Substitutions at the interface of a nanobody designed against Gp25

The starting design was a 120-residue nanobody (VHH), modelled with all three of its complementarity-determining regions (CDRs) resting on Gp25 from Voetvirus. Every structure and binding outcome described here came from computation, and none was measured.

Target sequence: MTTSDVAHRAVLFCKQNCGPCELTKEFVFAIRPQLTEYLTIMQKENHSALVEAYDLNLYPTLLVVDEYGHELQKIIGGKNVREHLVNILNTIRYNRNT

Starting nanobody: QVQLQESGGGLVQAGGSLRLSCAASGSDFLLYRMGWYRQAPGKQRELVAHSNVFGFTKYADSVKGRFTISRDNAKNTVYLQMNSLKPEDTAVYYCNALRGRRSGSIEDYWGQGTQVTVSS

Here is the predicted structure of the unmutated complex.
Amino acid sequence: MTTSDVAHRAVLFCKQNCGPCELTKEFVFAIRPQLTEYLTIMQKENHSALVEAYDLNLYPTLLVVDEYGHELQKIIGGKNVREHLVNILNTIRYNRNT
Amino acid sequence: QVQLQESGGGLVQAGGSLRLSCAASGSDFLLYRMGWYRQAPGKQRELVAHSNVFGFTKYADSVKGRFTISRDNAKNTVYLQMNSLKPEDTAVYYCNALRGRRSGSIEDYWGQGTQVTVSS
């Protein structure tokens, strides 16, 4: 019953030595902090169990999950991520508790 | 299978603090939402807090601002920092690990619990 209790979250998976990942992180840093609080950035090298569980093969990839860890969306590629990210975060922020 | 071991419970005076720990074994800690629940004698088990690796965090209204859940994913451990303790916080505190399956079902695991007693 809190104002920050959202149903979904976004996770951006990146890897080392990845130009599209760096461009996408730069894009993220330009987004309003109120939206990016629903986004977590992860490096694949530190999260092998998640990489395996969600079949993450290409980077960057944006994953949208619920609180139980069910995959709801997977957006592959830096250009695709940058095109959709703000809309996805807005949807997450305004679709609370459902 | 996930096995959970709680520690850090005990007797403390009102206004005091305790830190509970829950160590998880059996691998795949990153895939689980970790939580703390509590049950006082004669009452139903209730949520205290939960958190997953994706940043979902929730607190019961009765503990918000006083308790803090945190995770150390490298150590496969979840913590509950309990400040400004009140006698009504007296309960057995249980660690919980929860995960959604591809089939849509929910799996969960529970620790054996650790007693917290807050005296006046």

Residues are numbered sequentially along each chain, with no antibody numbering scheme. From CDR2, Phe54 lay against a hydrophobic patch formed by target Val11, Met42, Leu50, Tyr54 and Val65, with Val53 and Phe56 packed nearby. Binder Asn52 hydrogen-bonded to the backbone of target Glu67, and Lys58 paired with target Asp5. From CDR1, Leu31 leaned on a target helix and Arg33 formed a salt bridge with target Glu67. CDR3 met the target loop bearing Tyr68 and His70.

The first variant, Gly55Lys in CDR2, ranked worse than the starting design. The glycine had only grazed target Arg9, and the lysine did little more, brushing Arg9 and Thr40. Placing a positive charge near an arginine, with no firm contact in return, may have been the cost.

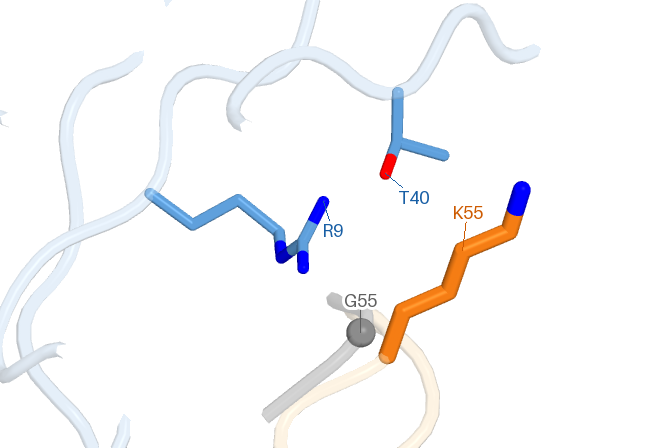
Gly55Lys near target Arg9 and Thr40, with the old residue in gray, the new side chain in orange and target residues in blue. In every panel, a dashed line is a polar contact in that particular model; the text goes by what most predictions agree on, which may be fewer bonds.

Val53Thr, also in CDR2, was a far poorer predicted binder. Valine had rested against target Met42 and Leu50, whereas the variant could not be placed reliably on the target. Threonine has nearly the same shape but trades a methyl group for a hydroxyl, which suggested that this greasy surface tolerated polarity badly.

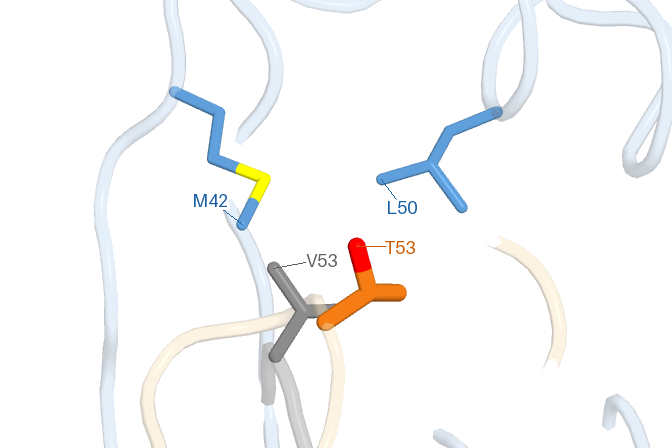
Val53Thr beside target Met42 and Leu50.

With Arg101Asn in CDR3, predicted affinity rose. The arginine had made a backbone hydrogen bond with target His70, which the asparagine only skimmed. Elsewhere, binder Leu30 gained contact with target His47, and binder Arg33 lost its salt bridge to Glu67. These changes did not readily explain the gain. The variant became the running best, and Asn101 was carried forward.

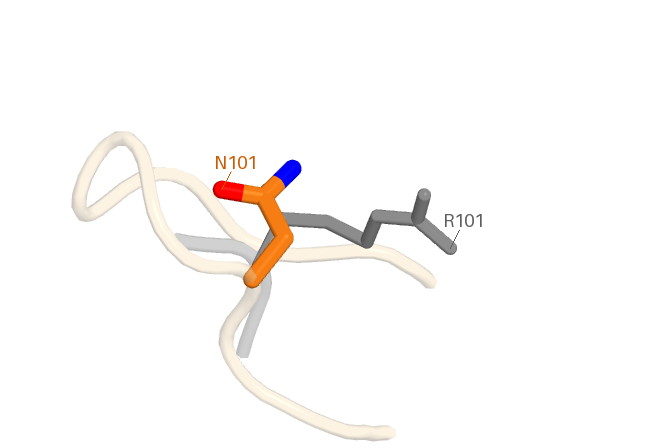
Arg101Asn, with no target residue near enough to be drawn.

On that background, Gly100Ile in CDR3 was predicted to be harmful. The glycine backbone had been hydrogen-bonded to the backbone of target Tyr68. Isoleucine replaced that bond with packing against the same residue, while binder Ile106 lost its hold on Tyr68 and binder Leu31 left target Leu50. In this setting the added bulk apparently displaced more than it supplied.

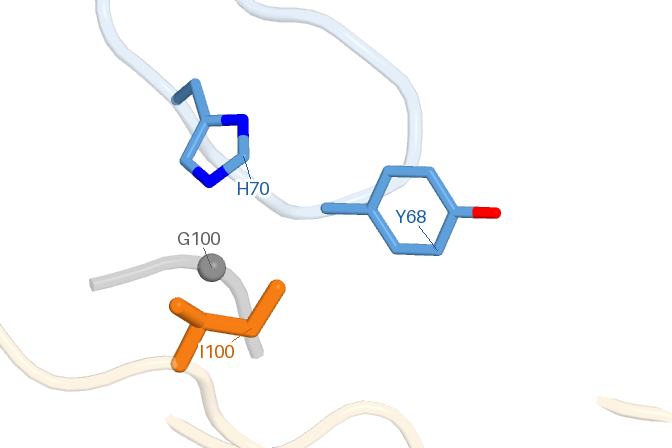
Gly100Ile with target Tyr68 and His70.

Arg33Val in CDR1 ranked far worse than the running best. By this stage the arginine made only glancing contact with target Glu67 and Tyr68, yet replacing it left no dependable model of the complex. Such light contacts did not account for so large an effect, although a long, positive side chain may have complemented the acidic target loop.

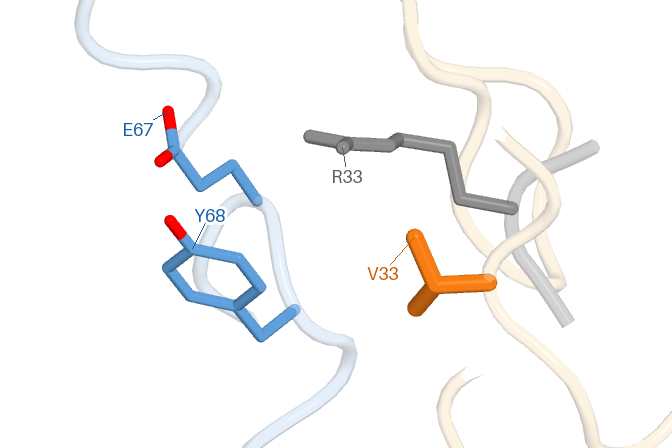
Arg33Val near target Glu67 and Tyr68.

Leu30Tyr, in the same CDR, made predicted affinity fall sharply. Leucine had lain against target His47, and the tyrosine variant had no well-defined position on the target. A larger, rigid ring may have been hard to fit beside the start of the target helix.

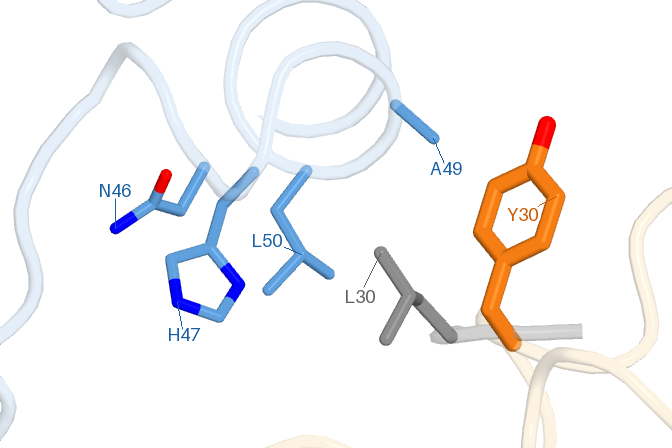
Leu30Tyr with target Asn46, His47, Ala49 and Leu50.

The neighbouring substitution Leu31Lys was predicted to be very harmful. Leucine had covered Ala49 and Leu50 on the target helix, and with lysine the docking became uncertain. Those nonpolar side chains offered no partner for a charge, so lysine probably could not recover the cost of shedding water there.

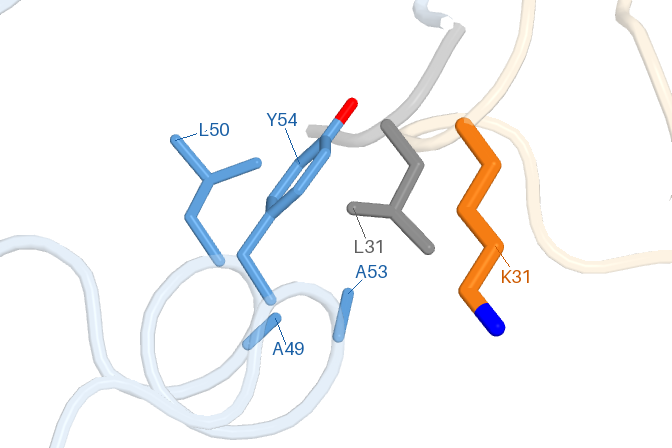
Leu31Lys facing target Ala49, Leu50, Ala53 and Tyr54.

Gly55Val in CDR2 gave a much poorer predicted binder. Although the glycine had scarcely reached target Arg9, no trustworthy complex emerged with valine. Since both a charged and a nonpolar replacement had fared badly, glycine probably mattered for the shape of the loop. It can adopt backbone angles that strain other residues, especially those branched close to the backbone, such as valine.

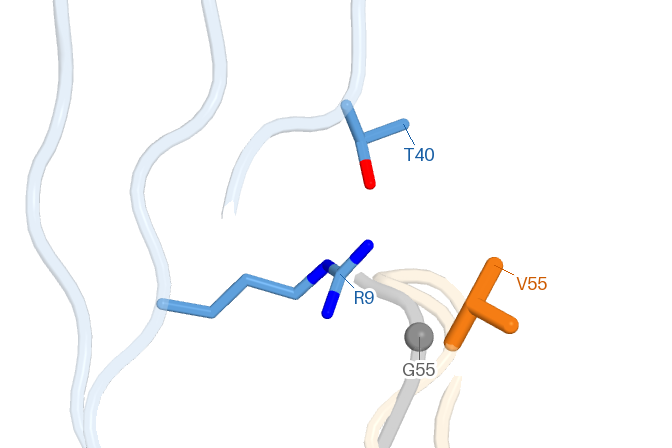
Gly55Val near target Arg9 and Thr40.

The double variant Leu31Val + Phe54Tyr, spanning CDR1 and CDR2, ranked far worse. Leu31 had contacted target Ala49 and Leu50, while Phe54 had occupied the hydrophobic patch and made a backbone hydrogen bond with target Arg9. The variant found no convincing placement. Valine may have fallen short of the helix, or the tyrosine hydroxyl may have been buried without a partner, but the two effects could not be separated.

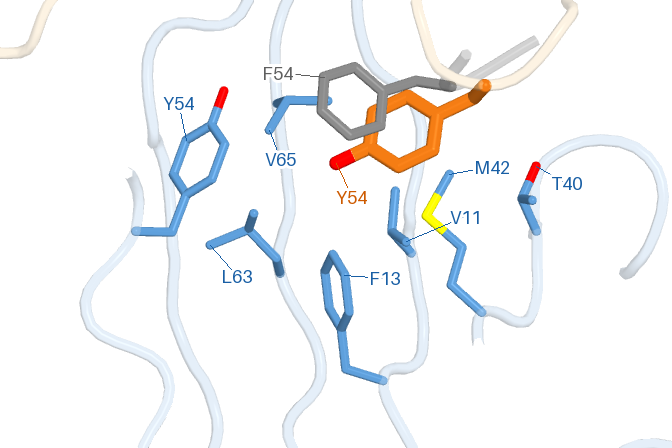
Phe54Tyr laid onto the earlier design's pose, among target Val11, Phe13, Thr40, Met42, Tyr54, Leu63 and Val65.

For Leu30Ile + Gly100Thr, in CDR1 and CDR3, predicted affinity fell. Binder residue 30 moved from target His47 to Leu50, and residue 100 exchanged its backbone bond with target Tyr68 for packing against His70. Binder Thr57 gained a backbone hydrogen bond with target Ser4, but Val53 and Ile106 parted from target Met42 and Tyr68, respectively. The losses at Tyr68 echoed those of Gly100Ile, though neither substitution could be blamed alone.

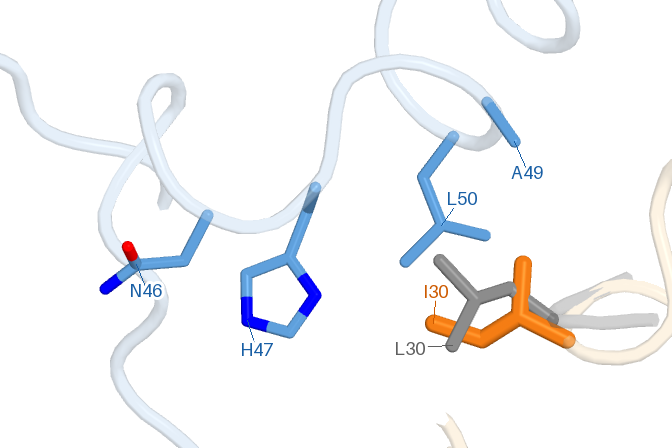
Leu30Ile with target Asn46, His47, Ala49 and Leu50.

Leu98Gly + Ile106Val shortened two CDR3 side chains and was a poorer predicted binder. Both original residues had pressed against target Tyr68. Valine still did so, but glycine hardly reached it. Binder Arg33 moved onto Tyr68 and regained its salt bridge with Glu67, while binder Leu30 and Leu31 lost contacts with target His47 and Leu50. Thinner nonpolar cover for the tyrosine ring was a plausible cause.

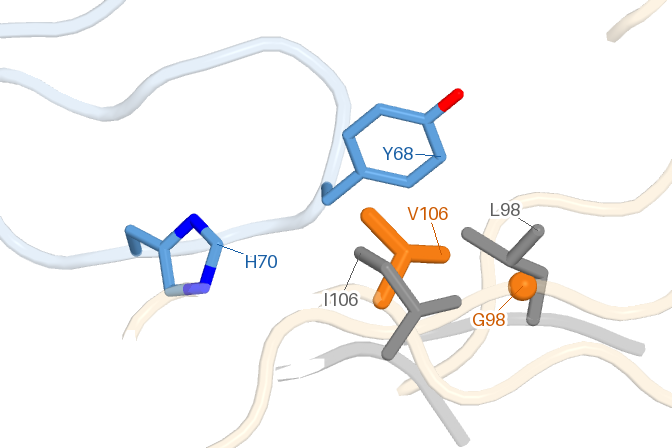
Leu98Gly + Ile106Val beside target Tyr68 and His70.

Phe54Leu in CDR2 was predicted to be strongly harmful. The phenylalanine had spanned target Val11, Met42, Leu50, Tyr54 and Val65, and without it the binding mode was unresolved. Because leucine is also hydrophobic, the patch seemed to require the reach and flat face of the ring as well.

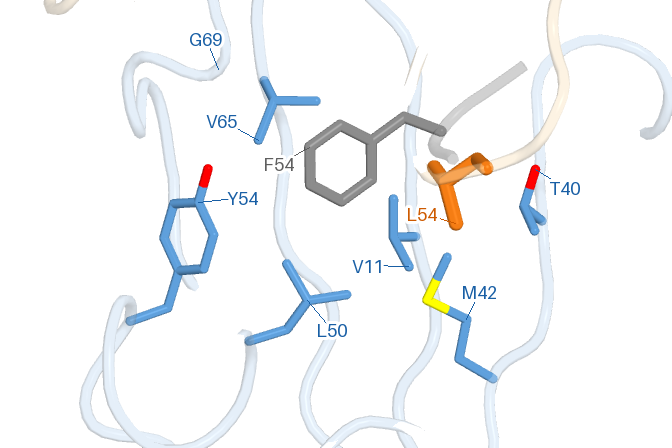
Phe54Leu laid onto the earlier design's pose, with target residues including Val11, Met42, Leu50, Tyr54 and Val65.

Asn52Asp in CDR2 ranked better. The asparagine had bonded to the backbone of target Glu67, whereas the aspartate formed a salt bridge with target Arg9, and the nanobody shifted on the target. Binder Arg33 now bonded to the Glu67 backbone, Val53 moved from target Met42 to Leu50, and Phe54 reached target Leu63 while giving up its backbone bond with Arg9. Binder Leu30 left target His47. The likely benefit was a charge pair obtained with almost no change in side-chain size. This variant, carrying Asp52 and Asn101, became the running best.

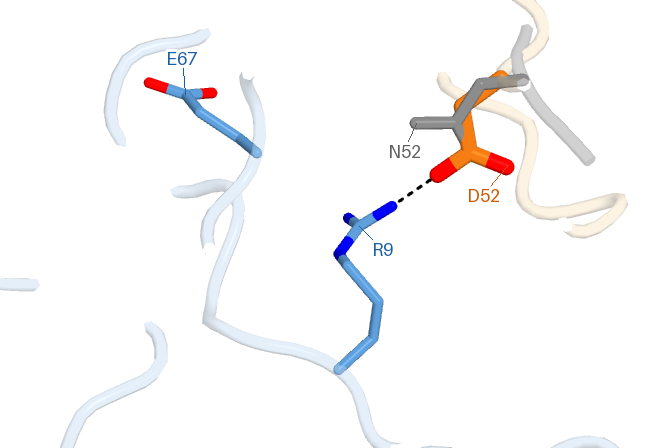
Asn52Asp with target Arg9 and Glu67.

Gly100Ile + Ile106Gly in CDR3 was predicted to be helpful. Residue 100 lost its backbone bond with target Tyr68 and packed against target Tyr54 and Gly69, while residue 106 let go of Tyr68 and made no lasting contact. Binder Asn101 took over the bond to the Tyr68 backbone, and Lys58 formed a salt bridge with target Glu67. Binder Leu31 lost some helix contacts, and Ser105 lost a backbone bond with target His70.

Gly100Ile alone had ranked worse, so its value evidently depended on context. Removing the side chain at 106 may have made room for it, but Asp52 had also arrived in the meantime, and no variant distinguished these explanations. Both substitutions were kept in the new running best.

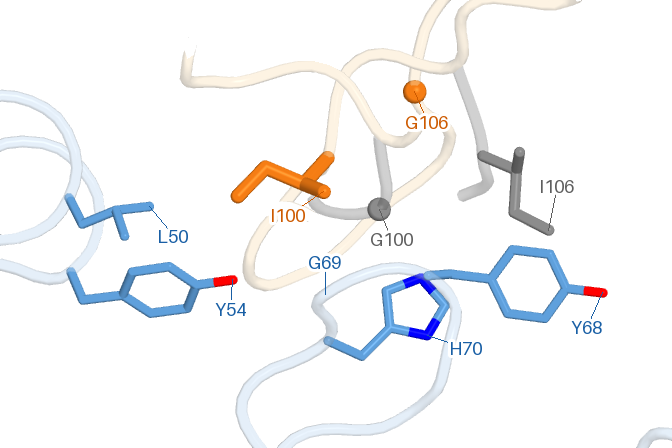
Gly100Ile + Ile106Gly with target Leu50, Tyr54, Tyr68, Gly69 and His70.

With Asp52Glu in CDR2, predicted affinity fell steeply. Aspartate had paired with target Arg9, and the glutamate variant could not be docked with confidence. The charge was unchanged, so the extra methylene group presumably misplaced the carboxylate or crowded the interface.

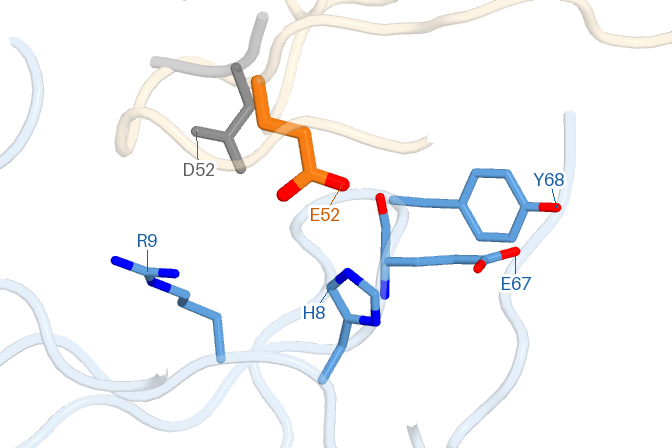
Asp52Glu near target His8, Arg9, Glu67 and Tyr68.

Asn101Thr + Asp108Glu in CDR3 ranked worse than the running best. The backbone bond from residue 101 to target Tyr68 gave way to faint contacts with target Tyr54, Tyr68, Gly69 and His70. Binder Ile100 also left target Tyr54, and Gly104 lost a backbone bond with His70. Residue 108 had no stable target contact in either form. This made threonine the likelier cause, although an effect of Glu108 on loop shape could not be excluded.

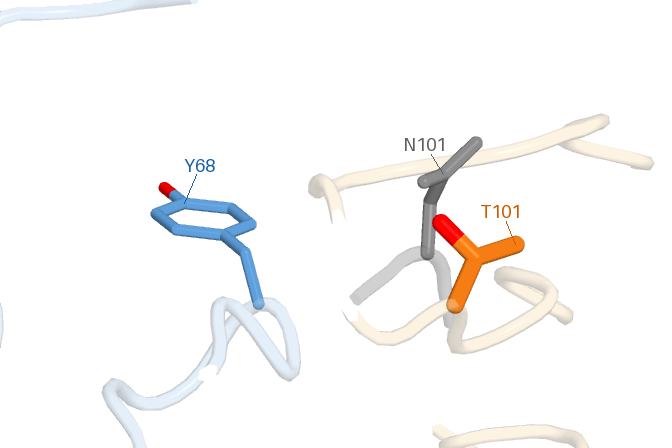
Asn101Thr beside target Tyr68.

The best design overall was therefore Asn52Asp + Gly100Ile + Arg101Asn + Ile106Gly. It ranked far better than the starting design, and its interface was predicted with confidence.

Final nanobody: QVQLQESGGGLVQAGGSLRLSCAASGSDFLLYRMGWYRQAPGKQRELVAHSDVFGFTKYADSVKGRFTISRDNAKNTVYLQMNSLKPEDTAVYYCNALRINRSGSGEDYWGQGTQVTVSS

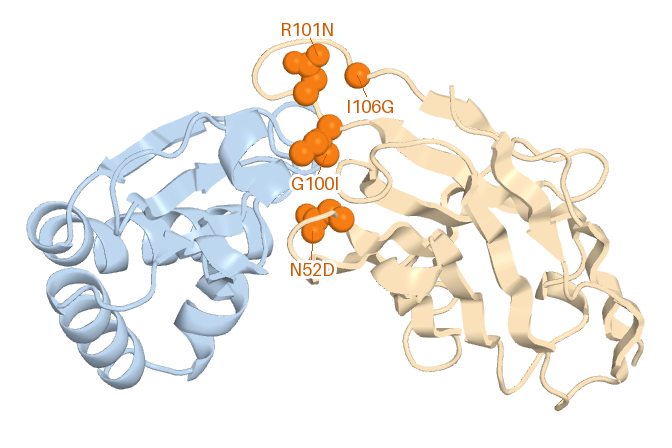
The whole final complex, with the target in pale blue, the binder in pale orange and the side chains that differ from the start as orange spheres.

Taken together, the predictions favored a binder anchored by CDR2, with phenylalanine at 54 on the target's hydrophobic patch, nonpolar valine at 53, glycine at 55 and a short acidic side chain at 52 facing target Arg9. Around this centre they favored leucines at 30 and 31 near the target helix, and Arg33 beside target Glu67, which also paired with binder Lys58. In CDR3, the preferred arrangement put Leu98 against target Tyr68, bonded the backbone of Asn101 to that same residue, and set Ile100 against target Tyr54, with isoleucine favored only in the company of Gly106 and Asp52. The predictions argued against polar or charged groups at the nonpolar contacts of binder positions 31 and 53, a bulky ring at 30, a side chain at 55, a longer acid at 52, and removal of the Phe54 ring or of Arg33. They also disfavored CDR3 changes that broke the backbone bond to target Tyr68 without replacing it.